Student: The site on this STAS domain-containing protein has an arginine standing among alanines and leucines on a helix. What does a nanobody make of it?

The target sequence is: MTADAGLPILRLGDILISGLLSDLDDTTALRFTDELTTRISDESIRGVILDISRLEIIDSFVARVLMQLAATGRLLGARMIVAGMRPAVAITLSELGLRLTGVQTALNAEQAMELLGWRRPAEAAEEAPHAS

The starting nanobody is: QVQLQESGGGLVQAGGSLRLSCAASGRISDGSVMGWFRQAPGKEREFVAAILLSDGKTYDADSVKGRFAISRDNAKNTVYLQMNSLKPEDTAVYYCAAVNVDYDSGSGELRDYWGQGTQVTVSS

Folding the sequences together gives this model.
Amino acid sequence: MTADAGLPILRLGDILISGLLSDLDDTTALRFTDELTTRISDESIRGVILDISRLEIIDSFVARVLMQLAATGRLLGARMIVAGMRPAVAITLSELGLRLTGVQTALNAEQAMELLGWRRPAEAAEEAPHAS
Amino acid sequence: QVQLQESGGGLVQAGGSLRLSCAASGRISDGSVMGWFRQAPGKEREFVAAILLSDGKTYDADSVKGRFAISRDNAKNTVYLQMNSLKPEDTAVYYCAAVNVDYDSGSGELRDYWGQGTQVTVSS
């Protein structure tokens, strides 16, 4: 089931946030990326944060699915940020010849949110000028 | 080096149909996506439809859902946009676009390509 293989897709404004779990199989990966891509297309999303901090290993199939998601998001006008990539995953992607060009990385989801310029609604309201 | 060439635009009466074609020269990988955008005078370019080259799944903008269909041929170098039940508000320049994943360079690079556009005019 999609919920068992990945984190729920959370929407904050025009940004989607989700993640991948370490026990992802091929069928579940495809269903997750299809759902995420459909949300990007339907909801006018400008940014996607994919938290992979719980992904311990990656194989060539999942790596290519990730690149396809990145290419699709880019066509649809959504900026993808991959957060929390572990060194072992980064090494595997490099060995597969994948540079993730056009896909930003961030240390964690909080940094990814800042890179996309997202502000909490209460924080934005506090910065509004006051009329005298 | 991928080049995209659109064709099939023209003048059509409201309620009519057109089929746009986009021929790609060069190699486009199975990990890539192709699609159509349109830009009406005085408006920003908007997404119309996309197709994944790996499995043929499609995505359509709400404004054209049920009326337009994106597809591709078996050779994987040509993408089509079938436009039915055309309305005057569909008048725009239609652009073919692709984001190619270049596995052959050894870098896994994403590359953007755009066609020159083809005019579609829908008269009332």

Tutor: Numbering each chain sequentially, without an antibody scheme, that is target R74, which forms a salt bridge with binder D112. Nearby, binder V33, V99 and L110 cover target A71, while CDR3 reaches the target loop from G97 to V103. Every structure and effect here is predicted, and none is measured.

Student: Does K57E/S107H/L110R bind more tightly or more loosely than the starting design?

Tutor: Far more loosely, by prediction, with no reliable placement. Binder K57 in CDR2 pairs with target D34, so glutamate would bring like charges together. In CDR3, S107 bonds to the backbone of target R99, and arginine at 110 would put a positive charge beside target R74. Either charge change could hurt, but neither is isolated.

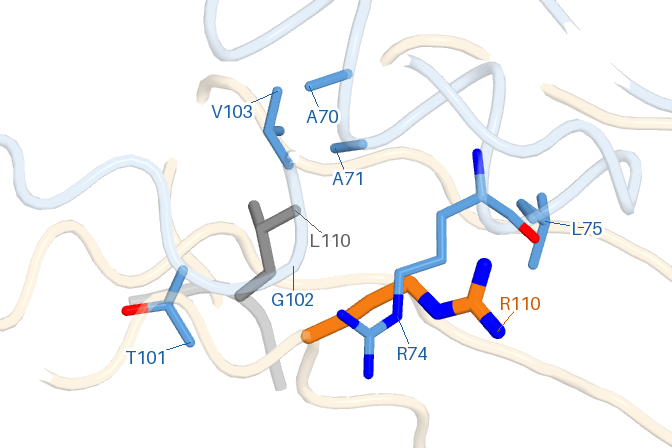
L110R, with the variant laid onto the earlier pose, near target A70, A71 and R74; the old side chain is gray, the new one orange and target residues blue. Each close-up shows one of several predicted models, with close polar atoms joined by dashes; the text goes by what most predictions agree on, which may be fewer bonds.

Student: Is binding diminished in G31Q?

Tutor: Yes, predicted binding is diminished. Binder G31 in CDR1 only grazes target Q68 and A71, and the variant has no dependable pose. Such slight contact explains little, though the loop may need glycine's flexibility.

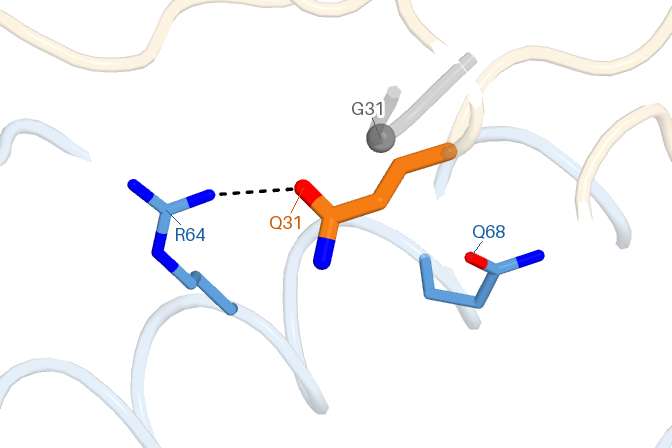
G31Q beside target R64 and Q68.

Student: Does L110F sacrifice binding strength?

Tutor: No, predicted strength improves, and this becomes the working design. Phenylalanine keeps leucine's contacts with target M67, A70, A71, R74 and G102, and also reaches V103. The larger ring probably fills this mostly nonpolar hollow between helix and loop more completely. Binder S107 and G108 also gain backbone hydrogen bonds to target T101 and G102.

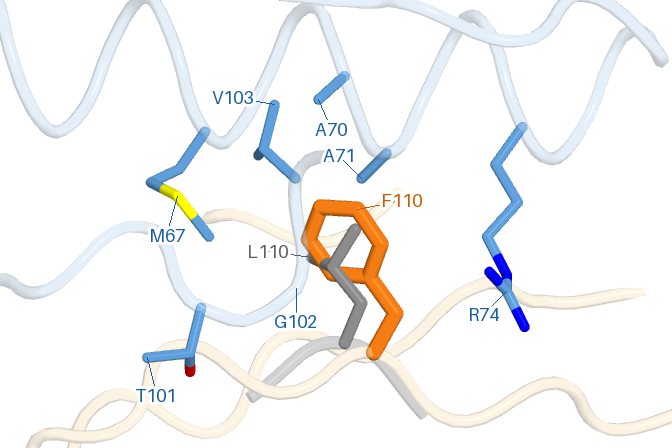
L110F among target M67, A70, A71, R74 and V103.

Student: What is the effect of S107A?

Tutor: Neutral, as modelled, so serine stays. Either residue at this CDR3 position bonds to target T101 through its backbone, which suggests the hydroxyl is dispensable.

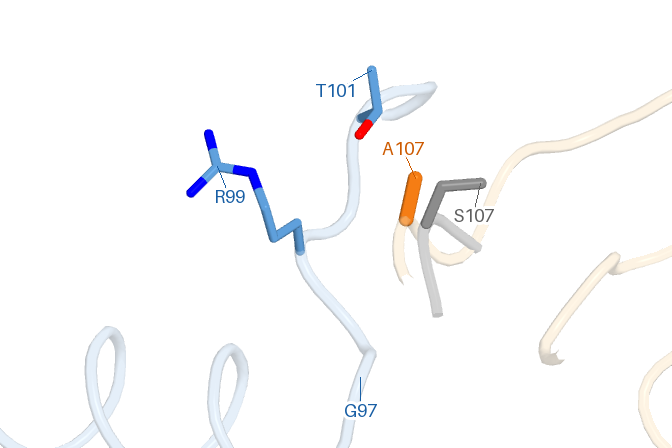
S107A near target G97, R99 and T101.

Student: Rank G108L against the working design. Which binds more strongly?

Tutor: The working design, by a wide predicted margin. Binder G108 makes a backbone hydrogen bond with target G102, whereas the leucine variant cannot be placed with confidence. Where backbones approach so closely, a bulky side chain may crowd them or restrict the CDR3 turn.

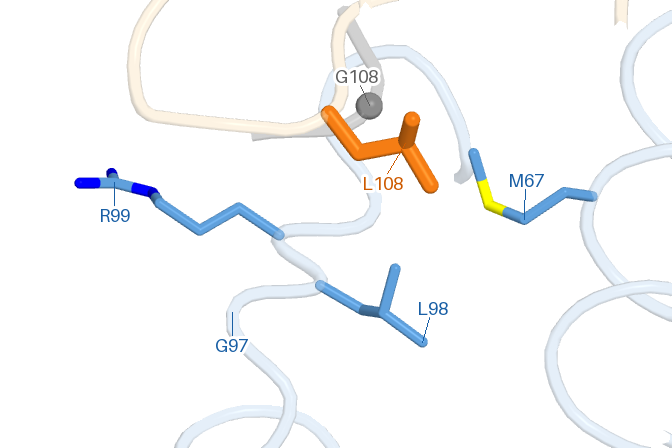
G108L near target M67, G97, L98 and R99.

Student: Suppose I say V33P/G106S/F110L would impair recognition. True?

Tutor: True, predicted recognition is impaired. Proline in CDR1 keeps valine's contacts with target A71, T72 and L75, and serine at 106 only brushes target R99. Leucine at 110 lacks the ring's contacts with R74 and G102, and CDR3's hydrogen bonds rearrange. Undoing L110F is a plausible cause, though the other changes may contribute.

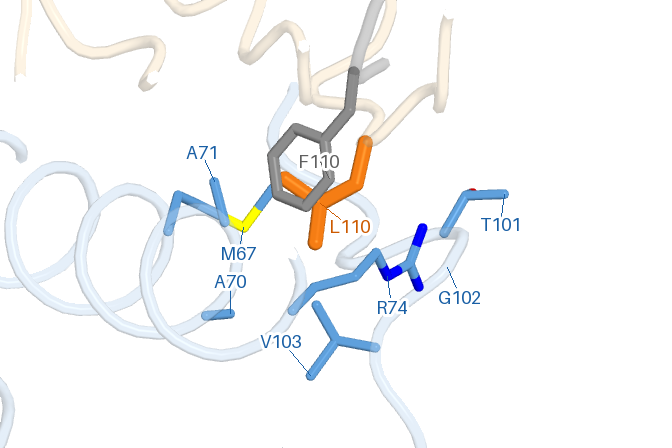
F110L among target M67, A70, A71, R74 and V103.

Student: Would L52F bind more tightly or more loosely than the working design?

Tutor: Much more loosely, the prediction says. Binder L52 in CDR2 rests against target T72, and with phenylalanine no convincing complex emerges. A broad, rigid ring may be too much for this spot against the helix.

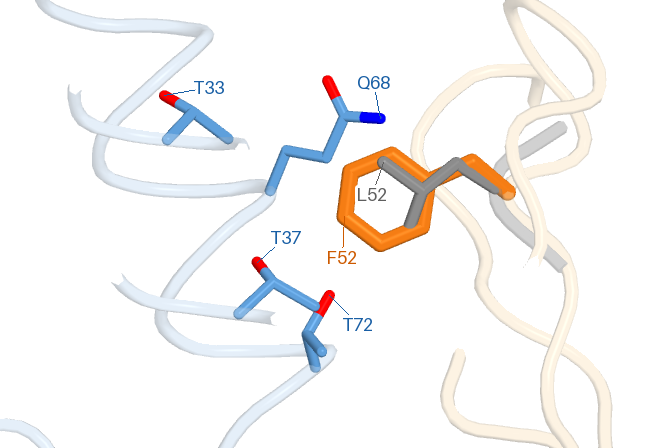
L52F near target T37, Q68 and T72.

Student: Does Y59R diminish binding?

Tutor: Yes, predicted binding falls sharply. Binder Y59 in CDR2 hydrogen-bonds to target D34 and lies against D34 and T37. The arginine variant adopts a different pose, touching target I40 and S41 and bonding to the backbone of I45 and L76. Those new contacts apparently do not compensate for the old arrangement.

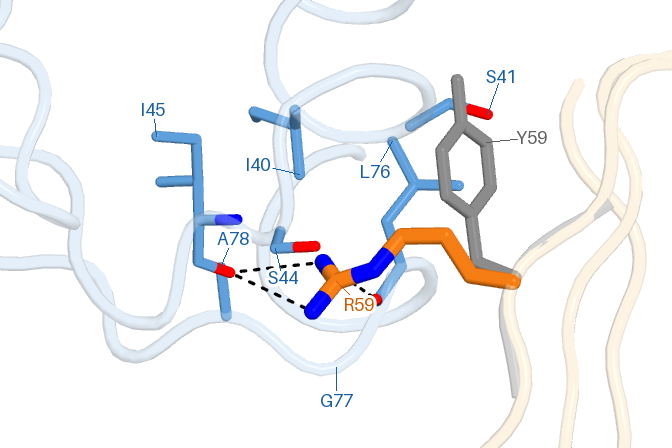
Y59R, with the old binder laid onto the new pose, near target I40, S41, I45 and L76.

Student: Does Y59K give up binding strength?

Tutor: Yes, a great deal of predicted strength. The pose changes again, with lysine bonding to the backbone of target I45 and L76 instead of meeting D34. Both results suggest that a flexible, positive chain cannot replace tyrosine's flat ring and hydroxyl, even with an acidic residue nearby.

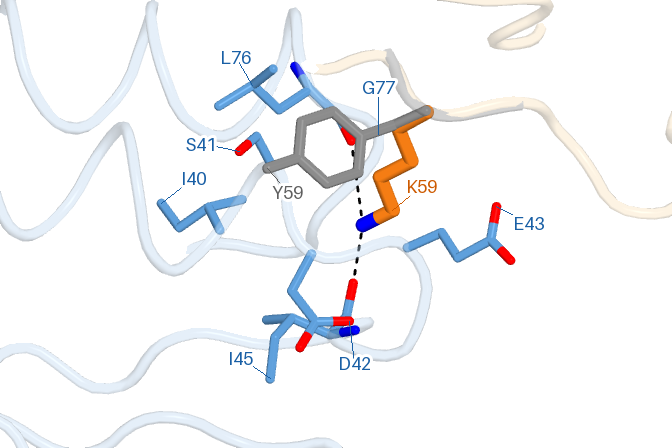
Y59K, with the old binder laid onto the new pose, near target S41, I45 and L76.

Student: What does L52Q do to binding?

Tutor: Its predicted effect is positive, and it joins L110F in the working design. Glutamine keeps the contact with target T72, adds a hydrogen bond to it and touches Q68. A slender, polar side chain seems to suit these polar neighbors better than leucine or phenylalanine.

Binder K57 and Y59 also gain hydrogen bonds to target T38 and T37, and binder D62 no longer sits near the like charge of target D42. The gain comes despite lost backbone bonds at binder S107 and G108.

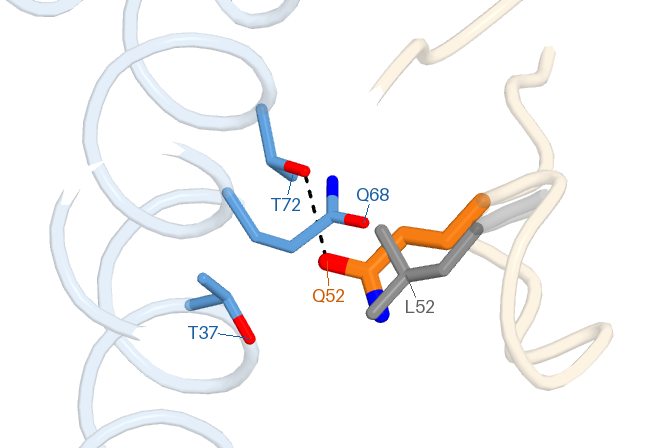
L52Q near target T37, Q68 and T72.

Student: Which ranks higher for binding, S54R/Y59A/F110I or the working design?

Tutor: The working design is predicted to be far stronger, and the variant has no trustworthy pose. Binder S54 in CDR2 hydrogen-bonds to target Q68, and arginine is much longer. Alanine removes the Y59 ring, which now touches target T37, S41, T72 and L76, while isoleucine removes the ring at 110. Their shares of the loss cannot be separated.

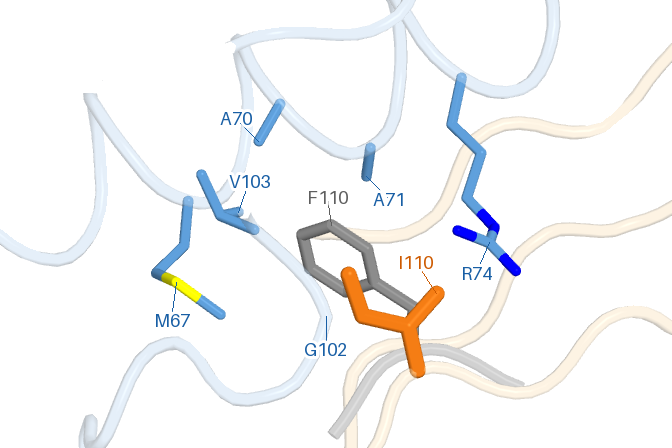
F110I, with the variant laid onto the earlier pose, among target M67, A70, A71, R74 and V103.

Student: True or false: S107G would impair recognition?

Tutor: False, predicted recognition stays about steady, and the working design is unchanged. Binder S107 now only skims target G97, R99 and T101, while glycine makes a backbone hydrogen bond with G97. That bond brings no evident gain, and as with alanine, serine's side chain seems to matter little.

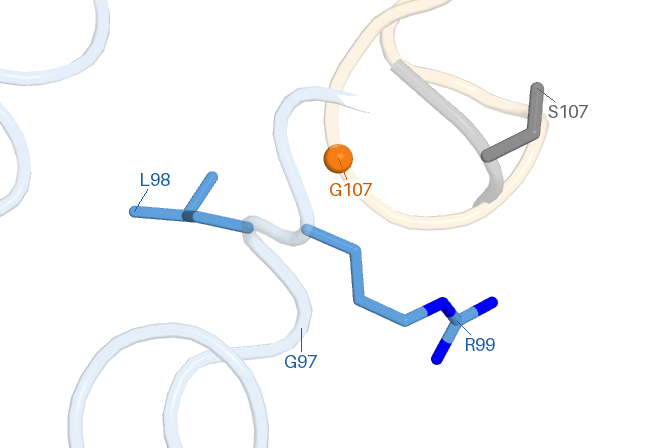
S107G, with the old binder laid onto the new pose, near target G97, L98 and R99.

Student: Is binding tighter or looser with S54D?

Tutor: Far looser, as computed. Serine and aspartate both hydrogen-bond to target Q68, so the contacts do not explain the drop. One possibility is that partly shielding a charge from water costs more than a neutral partner repays.

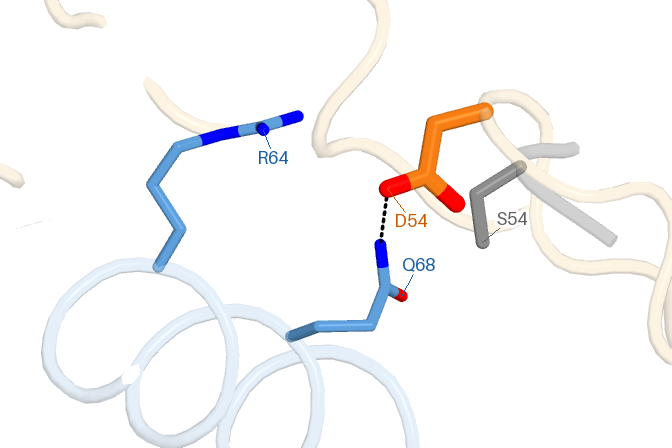
S54D beside target R64 and Q68.

Student: Is binding reduced in V33I?

Tutor: Yes, greatly reduced in the prediction. Binder V33 nestles against target A71, T72 and L75, and the isoleucine variant has no well-defined placement. Since compact proline kept those contacts, the extra length may be more than this space allows.

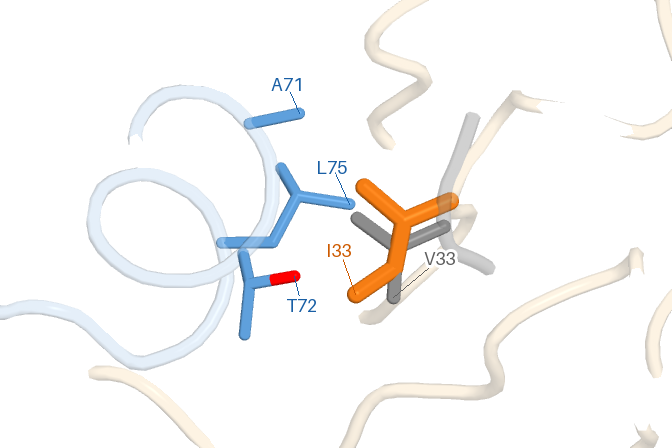
V33I against target A71, T72 and L75.

Student: Does G106D cost binding strength?

Tutor: Yes, the predicted cost is large. Binder G106 in CDR3 hydrogen-bonds through its backbone to target R99. Aspartate might seem a natural partner for that arginine, yet the variant yields no credible pose. The turn may depend on glycine, which would also fit the weaker candidate containing G106S.

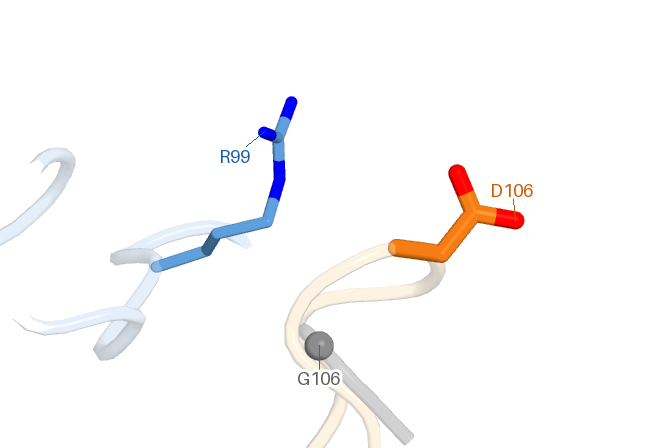
G106D beside target R99.

Student: What is the effect of A98L/V101I/S107G?

Tutor: Positive, by prediction, and all three CDR3 changes enter the working design. Binder A98 hardly meets target L75, and leucine there has no consistent target contact. Isoleucine at 101 extends valine's contact with target M67 to Q68 and A71, while glycine at 107 bonds to the backbone of target L100. Binder Y103 also gains contact with M67, and binder G106 switches its bonding from target R99 to T101.

Fuller coverage of the helix is a plausible reason. S107G alone is neutral, but neither of the other changes is isolated, and they may act together.

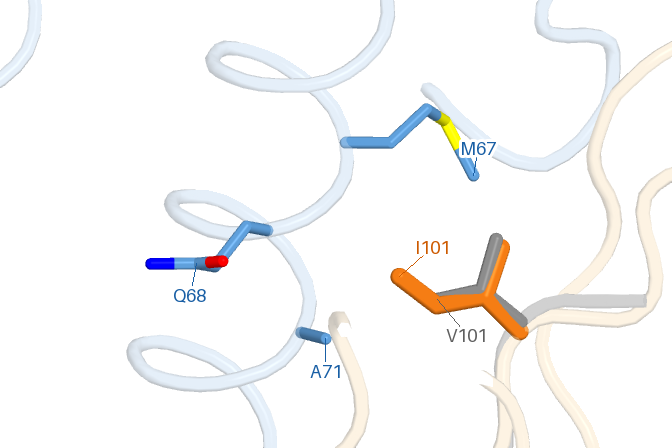
V101I against target M67, Q68 and A71.

Student: How does V99A rank against the working design for binding?

Tutor: The working design is far stronger in the prediction, and it stays. Binder V99 in CDR3 sits against target A71, R74 and L75, whereas the alanine variant cannot be reliably positioned. Removing valine's branches probably leaves a gap in the middle of the nonpolar interface.

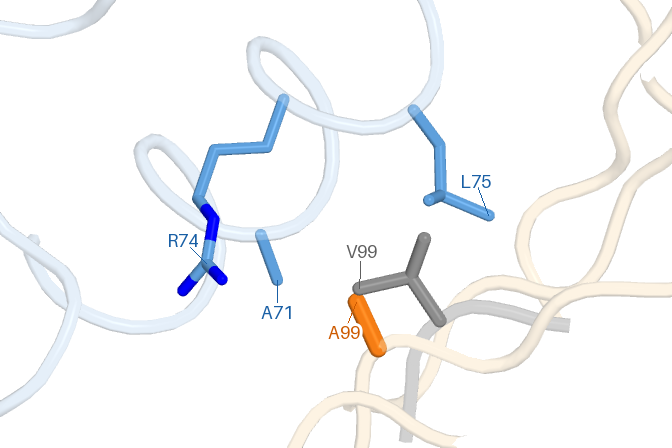
V99A near target A71, R74 and L75.

Student: Which design comes out best overall?

Tutor: The one carrying L52Q/A98L/V101I/S107G/L110F. It has a confidently modelled interface and is predicted to bind far better than the start.

Its sequence is: QVQLQESGGGLVQAGGSLRLSCAASGRISDGSVMGWFRQAPGKEREFVAAIQLSDGKTYDADSVKGRFAISRDNAKNTVYLQMNSLKPEDTAVYYCALVNIDYDSGGGEFRDYWGQGTQVTVSS

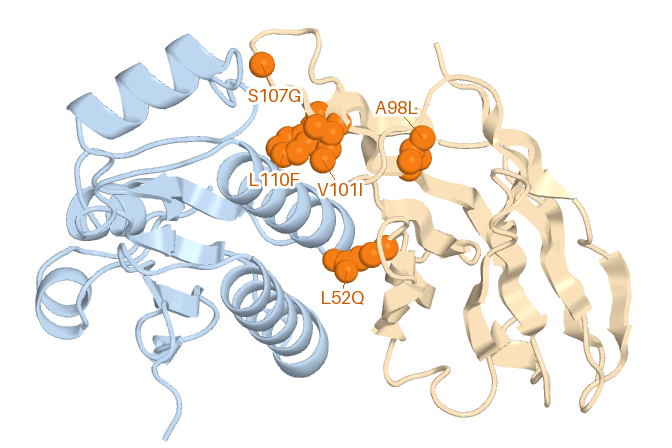
The whole final complex, with the target pale blue, the binder pale orange and side chains that differ from the start as orange spheres.

Student: So what does this target want from a binder?

Tutor: The predictions favor closely fitted nonpolar side chains over the target helix from M67 to L76. That means valine at binder 33 and 99, phenylalanine at 110 reaching toward target V103, and possibly isoleucine at 101. Framework F37 and F47 cover target L75 and L76, though neither is varied here.

Around that patch, they favor neutral hydrogen-bonding groups: binder Q52 for target T72, S54 for Q68 and Y59 for T37. The salt bridges from binder K57 to target D34 and binder D112 to target R74 persist in the best design. Along the target loop, backbone bonds predominate, with glycine preferred at binder 106 and 108, and serine, alanine or glycine tolerated at 107.

The predictions disfavor extra bulk at binder 31, 33 and 108, a phenyl ring at 52, aspartate at 54 or 106, a positive chain replacing Y59, and trimming V99 to alanine.